Interviewer: The site on this YlxM family DNA-binding protein from an unclassified Spiroplasma mixes greasy side chains with charges, across helices and loops. How does an antibody Fv satisfy both kinds of chemistry?

The target: MKMWDLSKTNELNLLYDLYGKLLTPKQQKYFSLYLMENFSLQEIANELNVSRSAVHDAISKIINILNTYEEKMQLLAKDIRRKTLYAYYENETEANVEMLIAELRKID

The starting Fv: VH: QVQLQQSGAELARPGASVKLSCKATGYTFTKYAMQWVKQRPGQGMEWIGAIDPEDGETRYTQKFKGKATLTADKSSSTAFMQLRSLASEDSAVYYCARSAARTVPDTFAYWGQGTTLTVSS VL: QAVVTQESALTTSPGETVTLTCRSSTGAVSAIYGANWVQEKPDHLFTGLIGGANVRLPGVPARFSGSLIGDKAALTITGAQTEDEAIYFCALVHDQTLVFGGGTKLTVL

The two are predicted to dock like this:
């Protein structure tokens, strides 16, 4: 598979890779079960001995926190923009280096 | 020089099938996704789907699942779109459009000239 | 079902800066994926301008730029030229697919 995965789950994985260490250990535990172990909300509830509703609220809060970090820091957006520039210019036979550098400078 | 040469106009009856083609020249066919777009007067543009010519992976807008089938032939550097169970709403101009990159799917770098399909009884 | 909305028509003059917008019915345009922008000139001549993540495609004149303004995607033409008179479509990522806007007819007088 070579086409970019545009799913919401992939976006959350990318956000967690960037910002996950800023979450509390408890939040990391919830979210790793949710994303990495692919547990349902009920399975997480059983594992952690909490209600399914509590799991839902915790996951929703973590998603909001990750989105807030991205809103303020833009690490994912910038990384994707760099990768997109690499992809567009790597196959150009007459690539304009000045243009590529100018576009990269806009990111940083 | 990149060119996308689409097949000629088609006239079909309701219930029939048609297979439209898009021949690519001027670049390595398998390095870029090929996308398909439908344009009807007054209805705007609709994204139908895309195919990765290297491995045949496809994506479709839900409306076109079961209606359109995208394929690609590496040996002829040609992408195809088959439309089945034709109806009057399938009358449109259909475009192929190449992505700017293989690994970033959401661009329309180069366009074919369009193929007009008319479905009449 | 997502609906993507663009201004139906805008008028500008040579040398002016004009901004076209693109809004999704489902919420803010993704800051990560941005919007794709395509130019249509007479006789169905289509040209890509802006790709994913608001990146200008190689070879596209520098006067064209893609950005986000609030919840909308925007295409800005800095110093419009008479040859920029065209119809401009945006396309937004939606659930592994793309949804086009209705297009903006730009007149340059």
């Amino acid at each position: 598979m070579k086409m970019w995965d545009l799913s919401k789950t992939n976006e959350l994985n990318l956000l967690y890779d960037l910002y996950g260490k800023l979450l509390t250990p408890k939040q990391q535990k919830y979210f790793s079960l949710y994303l990495m172990e692919n547990f349902s909300l009920q399975e997480i509830a059983n594992e952690l001995n909490v209600s399914r509703s509590a799991v839902h609220d915790a996951i929703s809060k973590i998603i909001n926190i990750l989105n807030t970090y991205e809103e303020k820091m833009q690490l994912l957006a910038k990384d994707i923009r760099r990768k997109t520039l690499y992809a567009y210019y790597e196959n150009e036979t007459e690539a304009n280096v000045e243009m590529l550098i100018a576009e990269l400078r806009k990111i940083d | 020089q990149v060119q996308l040469q689409q097949s000629g106009a088609e006239l079909a009856r309701p219930g029939a099938s048609v297979k439209l083609s898009c021949k690519a020249t001027g670049y390595t066919f398998t390095k870029y996704a090929m996308q398909w777009v439908k344009q009807r007067p007054g209805q705007g543009m609709e994204w139908i789907g895309a195919i990765d010519p290297e491995d045949g992976e496809t994506r479709y807008t839900q409306k076109f699942k079961g209606k359109a089938t995208l394929t690609a032939d590496k040996s002829s550097s040609t992408a195809f779109m088959q439309l089945r169970s034709l109806a009057s709403e399938d009358s449109a101009v259909y475009y192929c459009a190449r992505s700017a990159a293989r690994t970033v799917p959401d661009t329309f770098a180069y366009w074919g000239q369009g193929t007009t399909l008319t479905v009449s009884s | 079902q997502a609906v993507v909305t663009q201004e139906s028509a805008l008028t500008t003059s040579p040398g002016e800066t004009v901004t076209l917008t693109c809004r999704s019915s489902t919420g803010a345009v993704s800051a990560i994926y941005g919007a794709n922008w395509v130019q249509e000139k007479p006789d169905h001549l289509f040209t890509g301008l802006i790709g994913g993540a608001n990146v200008r495609l190689p070879g596209v004149p520098a006067r064209f730029s893609g950005s986000l303004i609030g919840d909308k995607a925007a295409l800005t033409i800095t110093g419009a030229q008479t040859e920029d008179e065209a119809i401009y479509f945006c396309a937004l990522v939606h659930d592994q697919t793309l949804v086009f806007g209705g297009g903006t007819k730009l007149t340059v007088l």

Designer: Every structure and outcome here comes from a prediction model, with no binding measured. Numbering is sequential along each chain, and residues without VH or VL are the target's. Initially, VH CDR-H2 and VL CDR-L3 hold the N-terminal loop, M3 to L6, while VL CDR-L1 and CDR-L2 cover the helical stretch from L76 to Y89.

Interviewer: What comes of VH V104N in CDR-H3 with VL P58T in CDR-L2?

Designer: The predicted effect is strongly negative. VH V104 lay against T84, and VL P58 against Y88, Y89 and E92. Both become polar, and no reliable pose emerges, so either could be responsible.

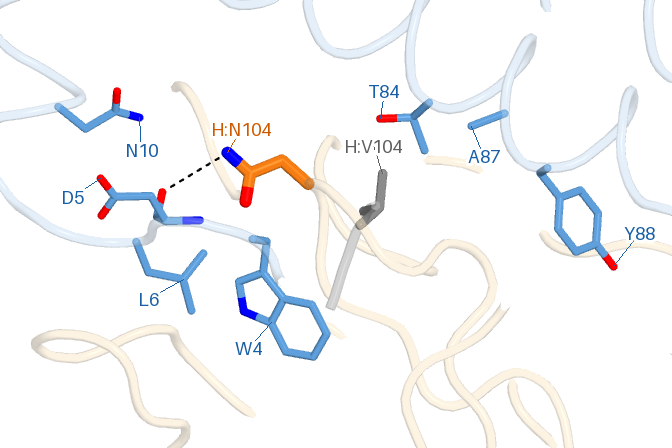
VH V104N near T84, A87 and Y88, with the old side chain gray, the new one orange and target residues blue. These views use one predicted model apiece and draw its polar contacts as dashes; the description keeps to bonds found in a majority of the models.

Interviewer: And VH A101M with VH P105F, both in CDR-H3?

Designer: That scores below the parent. The originals only grazed A87 and L6. Methionine reaches T84, A87 and Y88, and phenylalanine L6 and I80, but VL Q96 loses its hydrogen bond to the L6 backbone. The bulk may disturb the neighbouring grip.

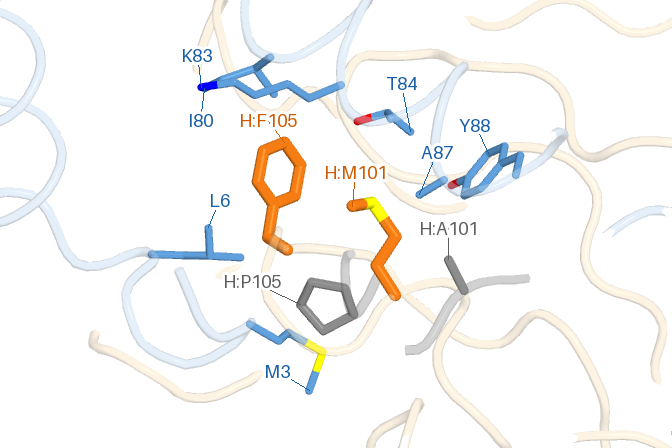
VH A101M and VH P105F among L6, I80, T84, A87 and Y88.

Interviewer: VH T103R in CDR-H3, plus VL Y33N in CDR-L1?

Designer: Far below the parent. The pose changes: VH position 103, formerly skimming K2 and W4, now forms a salt bridge with D17 and meets L35 and M36. The VL asparagine finds no steady partner, whereas tyrosine rested on L6.

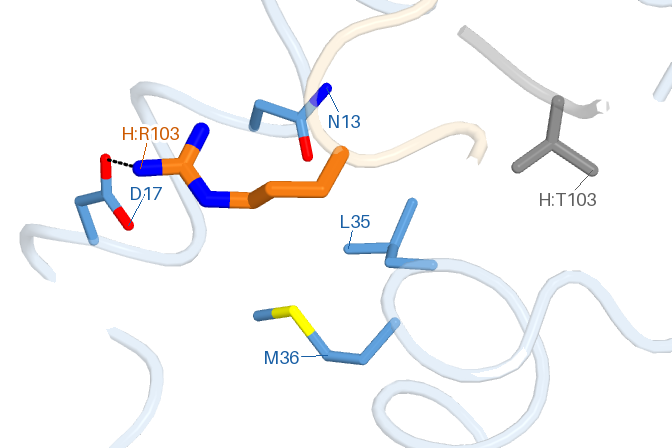
VH T103R near D17, L35 and M36, with the old binder laid onto the new pose.

Interviewer: What about VH T107S in CDR-H3 with VL Y33H?

Designer: The predicted effect is large and negative. Threonine contacted Y88 and tyrosine L6, and the variant cannot be placed with confidence. Both poor results involving VL Y33 hint that L6 prefers tyrosine's larger ring, though neither isolates it.

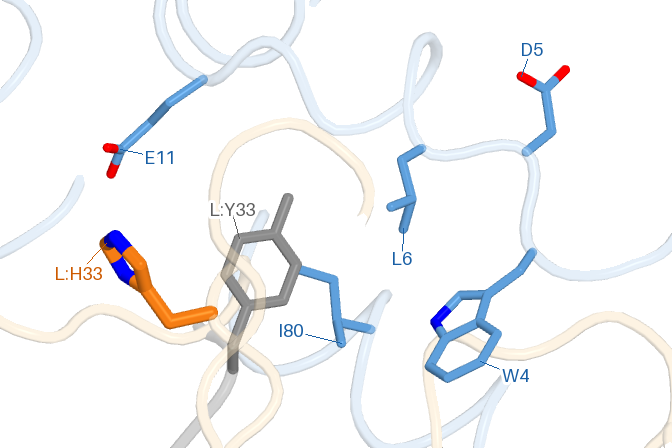
VL Y33H near W4, L6 and I80.

Interviewer: VH E57K in CDR-H2 and VL I32Y in CDR-L1?

Designer: Level with the parent, which stays. Tyrosine keeps isoleucine's contacts with E11, L76, A77 and I80, adding L6 and a hydrogen bond to E11. Lysine trades glutamate's M3 contact for a brush with M1. The pose shifts, and gains and losses may cancel.

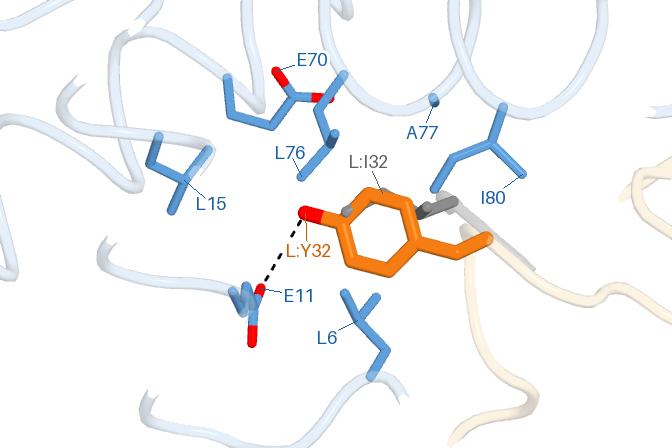
VL I32Y beside L6, E11, L76, A77 and I80.

Interviewer: VL A31Y in CDR-L1 with VL G52D in CDR-L2?

Designer: The predicted effect is negative. Tyrosine reaches E70 where alanine grazed A77, and aspartate keeps the backbone hydrogen bond to Y88. However, VL Q96 loses its bond to D5, and VL V93 leaves L6. New VH salt bridges to K2 apparently don't compensate.

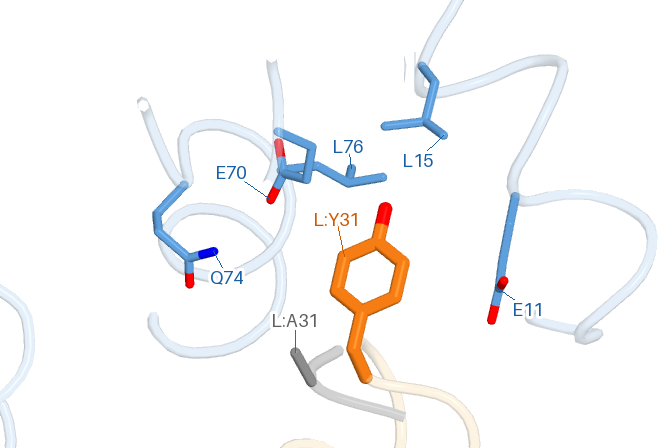
VL A31Y near E70, Q74 and L76.

Interviewer: VH D52I in CDR-H2 with VL G51F in the framework?

Designer: This scores well below the parent. Aspartate sat against M3 and glycine just reached Y88; afterwards the docking is uncertain. A ring may not fit where glycine was, but the mutations aren't separated.

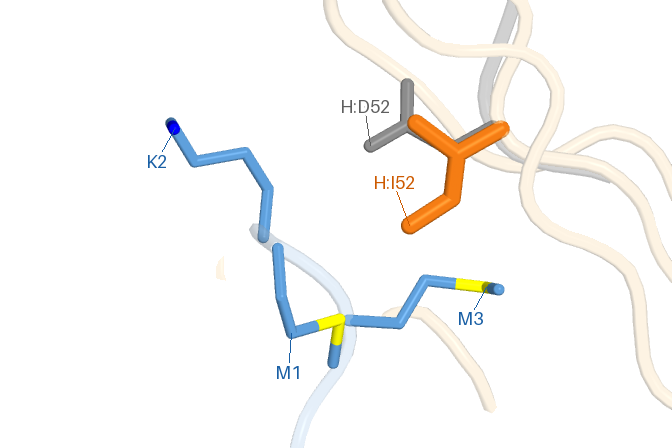
VH D52I near M1, K2 and M3, with the variant laid onto the earlier pose.

Interviewer: VH T107S again, this time with VL G52L?

Designer: It scores above the parent and replaces it. Leucine keeps the backbone bond to Y88 and adds contact with W4 and L6, plausible partners for a greasy side chain. Serine loosens against Y88, while VH T103 gains a hydrogen bond to W4. Credit belongs to the pair.

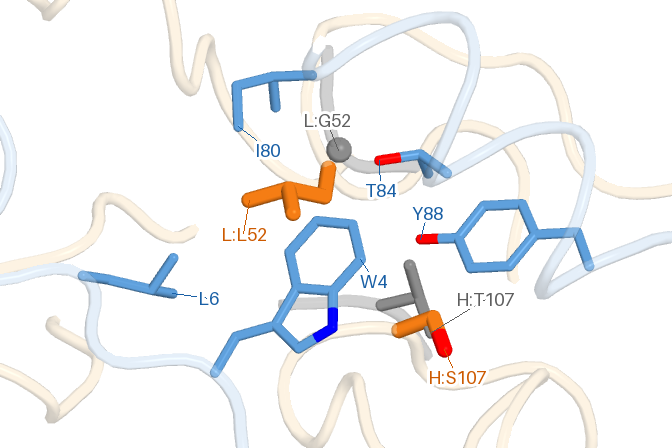
VL G52L and VH T107S with W4, L6 and Y88.

Interviewer: VL Q96N alone, in CDR-L3?

Designer: The predicted effect is positive, and it carries forward. Asparagine retains glutamine's hydrogen bond to D5 and contact with S7. It also touches L6 and restores the bond to that residue's backbone, lost in the previous step. The shorter amide seems better spaced for this loop.

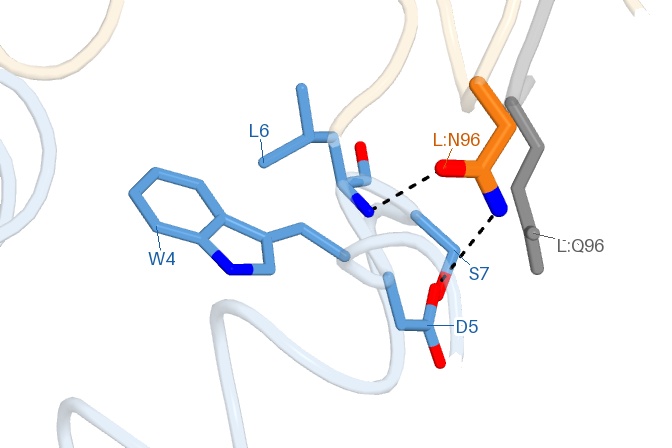
VL Q96N beside D5, L6 and S7.

Interviewer: VH A101V with VL A53V in CDR-L2?

Designer: That falls far below the parent. The VH valine keeps A87 but loses Y88; the VL valine still touches R81 but loses I80 and the backbone bond to R81. VL L52 also leaves W4 and L6. Branched side chains may wedge these surfaces apart.

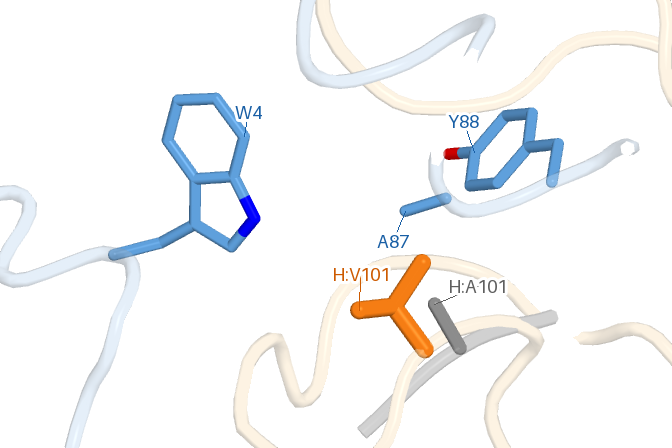
VH A101V near W4, A87 and Y88.

Interviewer: VH K31Y in CDR-H1 with VL I32L?

Designer: The predicted effect is neutral, so neither is kept. Tyrosine leans on N91, which lysine only grazed. Leucine preserves isoleucine's contacts and adds E70, suggesting that this patch accepts either hydrophobic shape.

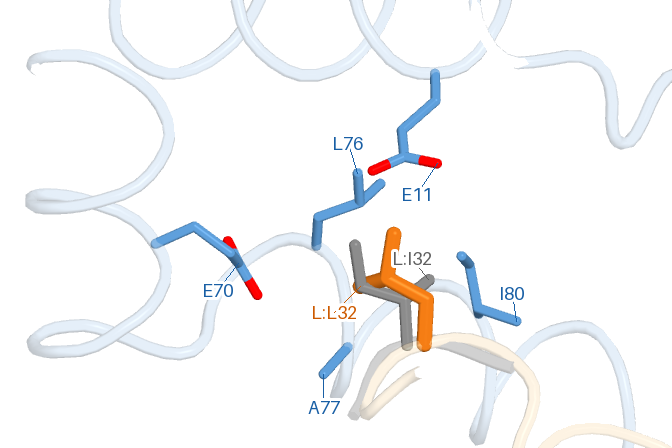
VL I32L among E11, E70, L76, A77 and I80.

Interviewer: VH R102K in CDR-H3 with VL I32R?

Designer: Here the predicted effect is sharply negative. Lysine largely gives up the contact with M1. The VL arginine forms a salt bridge with E11, but puts charge beside greasy L76, A77 and I80. Elsewhere, VL L52 loses L6 and VH S107 loses Y88.

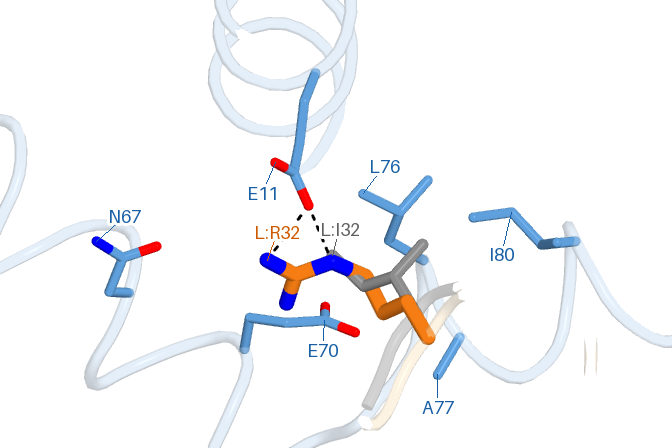
VL I32R beside E11, L76, A77 and I80.

Interviewer: What does VL N96R do?

Designer: It scores far below the parent. Arginine touches only S7, forfeiting asparagine's hydrogen bonds to D5 and the L6 backbone, and VH CDR-H2 loses contacts with M3. Despite the acidic D5 nearby, fit appears to matter more than opposite charge.

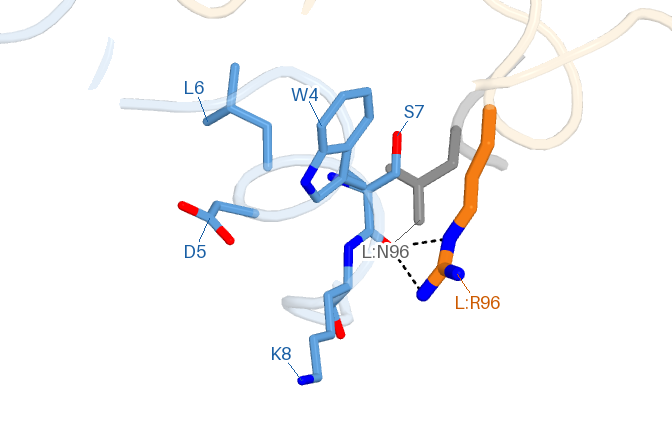
VL N96R near D5, L6 and S7.

Interviewer: And VH R102K by itself?

Designer: It ties with the parent and isn't kept. The contact simply moves from M1 to M3. That points to VL I32R as the likely problem in the earlier pair.

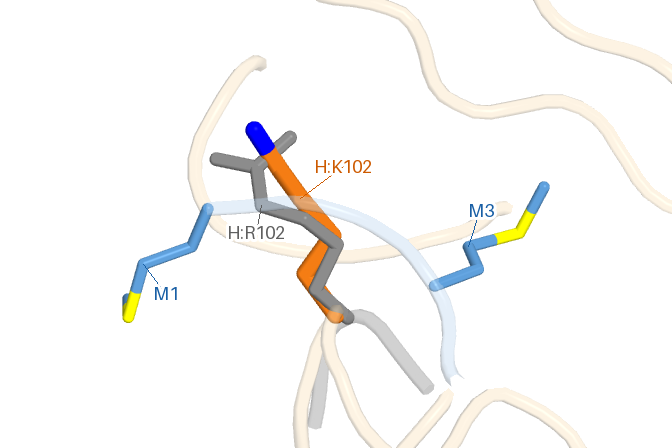
VH R102K near M1 and M3.

Interviewer: VH R59Y in CDR-H2 with VH R102P?

Designer: The pair scores below the parent. Tyrosine lies against W4 but lacks arginine's hydrogen bonds to the M3 and W4 backbone. Proline leaves M1 and scarcely reaches M3. The pose shifts and CDR-H3 loses contacts with A87 and Y88, perhaps because those bonds held it in register.

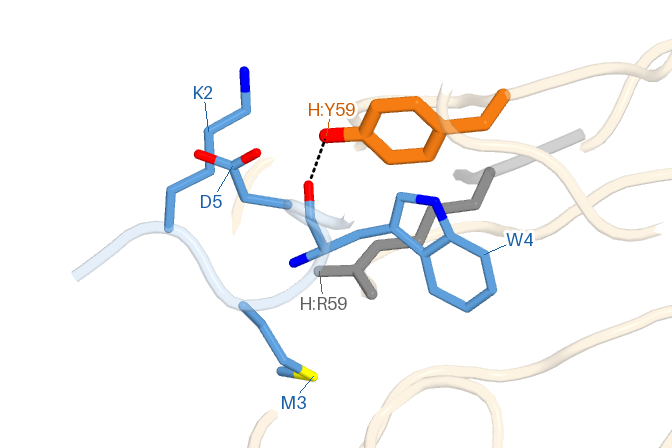
VH R59Y beside M3, W4 and D5.

Interviewer: VH R102I with VL L57I in CDR-L2?

Designer: The predicted effect is positive, making this the new parent. The VH side chain exchanges its M1 contact for a faint one with M3, and the VL side chain eases away from Y88. The contacts don't explain the gain.

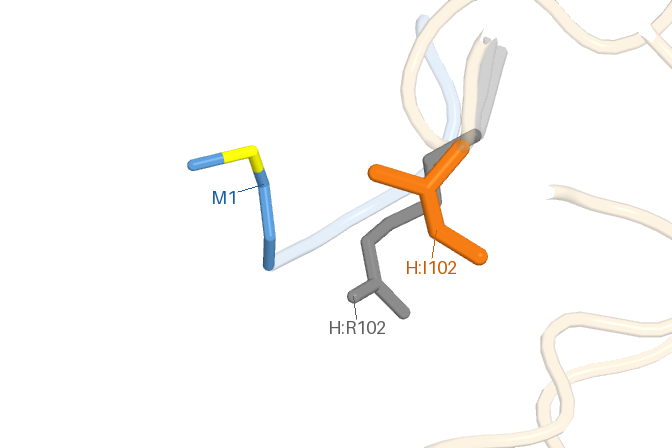
VH R102I near M1.

Interviewer: VH A50P in CDR-H2 with VL G51R?

Designer: Far below the parent. Alanine and glycine only skimmed M3 and Y88 respectively, yet no dependable pose survives. Proline may strain the backbone, or arginine may lack room.

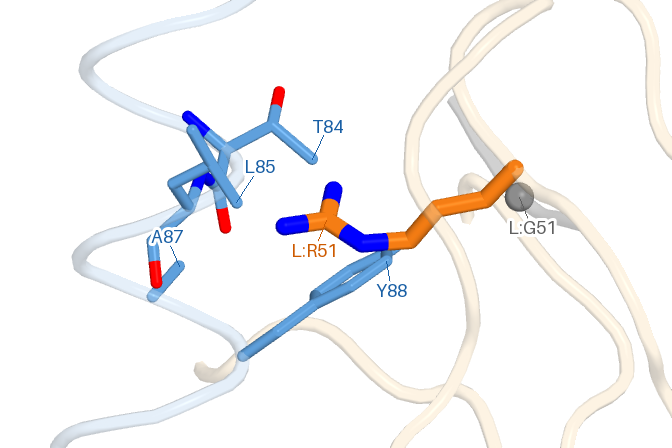
VL G51R near T84, L85, A87 and Y88, with the variant laid onto the earlier pose.

Interviewer: Which design comes out best overall?

Designer: The one carrying VH R102I and T107S with VL G52L, L57I and Q96N. It scores far above the start, with a confidently predicted interface.

Its sequence: VH: QVQLQQSGAELARPGASVKLSCKATGYTFTKYAMQWVKQRPGQGMEWIGAIDPEDGETRYTQKFKGKATLTADKSSSTAFMQLRSLASEDSAVYYCARSAAITVPDSFAYWGQGTTLTVSS VL: QAVVTQESALTTSPGETVTLTCRSSTGAVSAIYGANWVQEKPDHLFTGLIGLANVRIPGVPARFSGSLIGDKAALTITGAQTEDEAIYFCALVHDNTLVFGGGTKLTVL

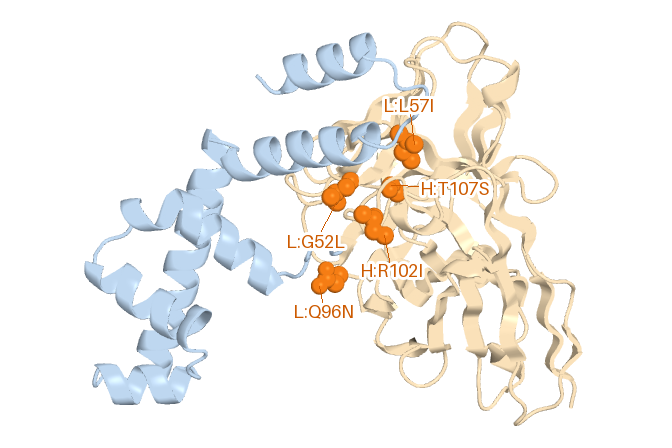
The whole final complex, target pale blue and binder pale orange, with side chains that differ from the start as orange spheres.

Interviewer: So what does this target want from a binder?

Designer: At the N-terminal loop, the predictions favor a short amide at VL 96 for D5 and the L6 backbone, and arginine at VH 59 for the W4 backbone. Around W4 and L6 they favor nonpolar cover from VL L52 and Y33. On the helical side, they favor an uncharged, largely hydrophobic VL 32 against L76, A77 and I80, with VL V55 and P58 around Y88 and backbone hydrogen bonds from CDR-L2 to R81 and Y88.

They disfavor arginine at VL 96 and probably VL 32, even with an acid nearby. On evidence from paired mutations only, they also favor keeping VL G51, VL A53 and VH A101 small. Extra contacts or salt bridges tend not to pay when the hold on M3 to L6 slips.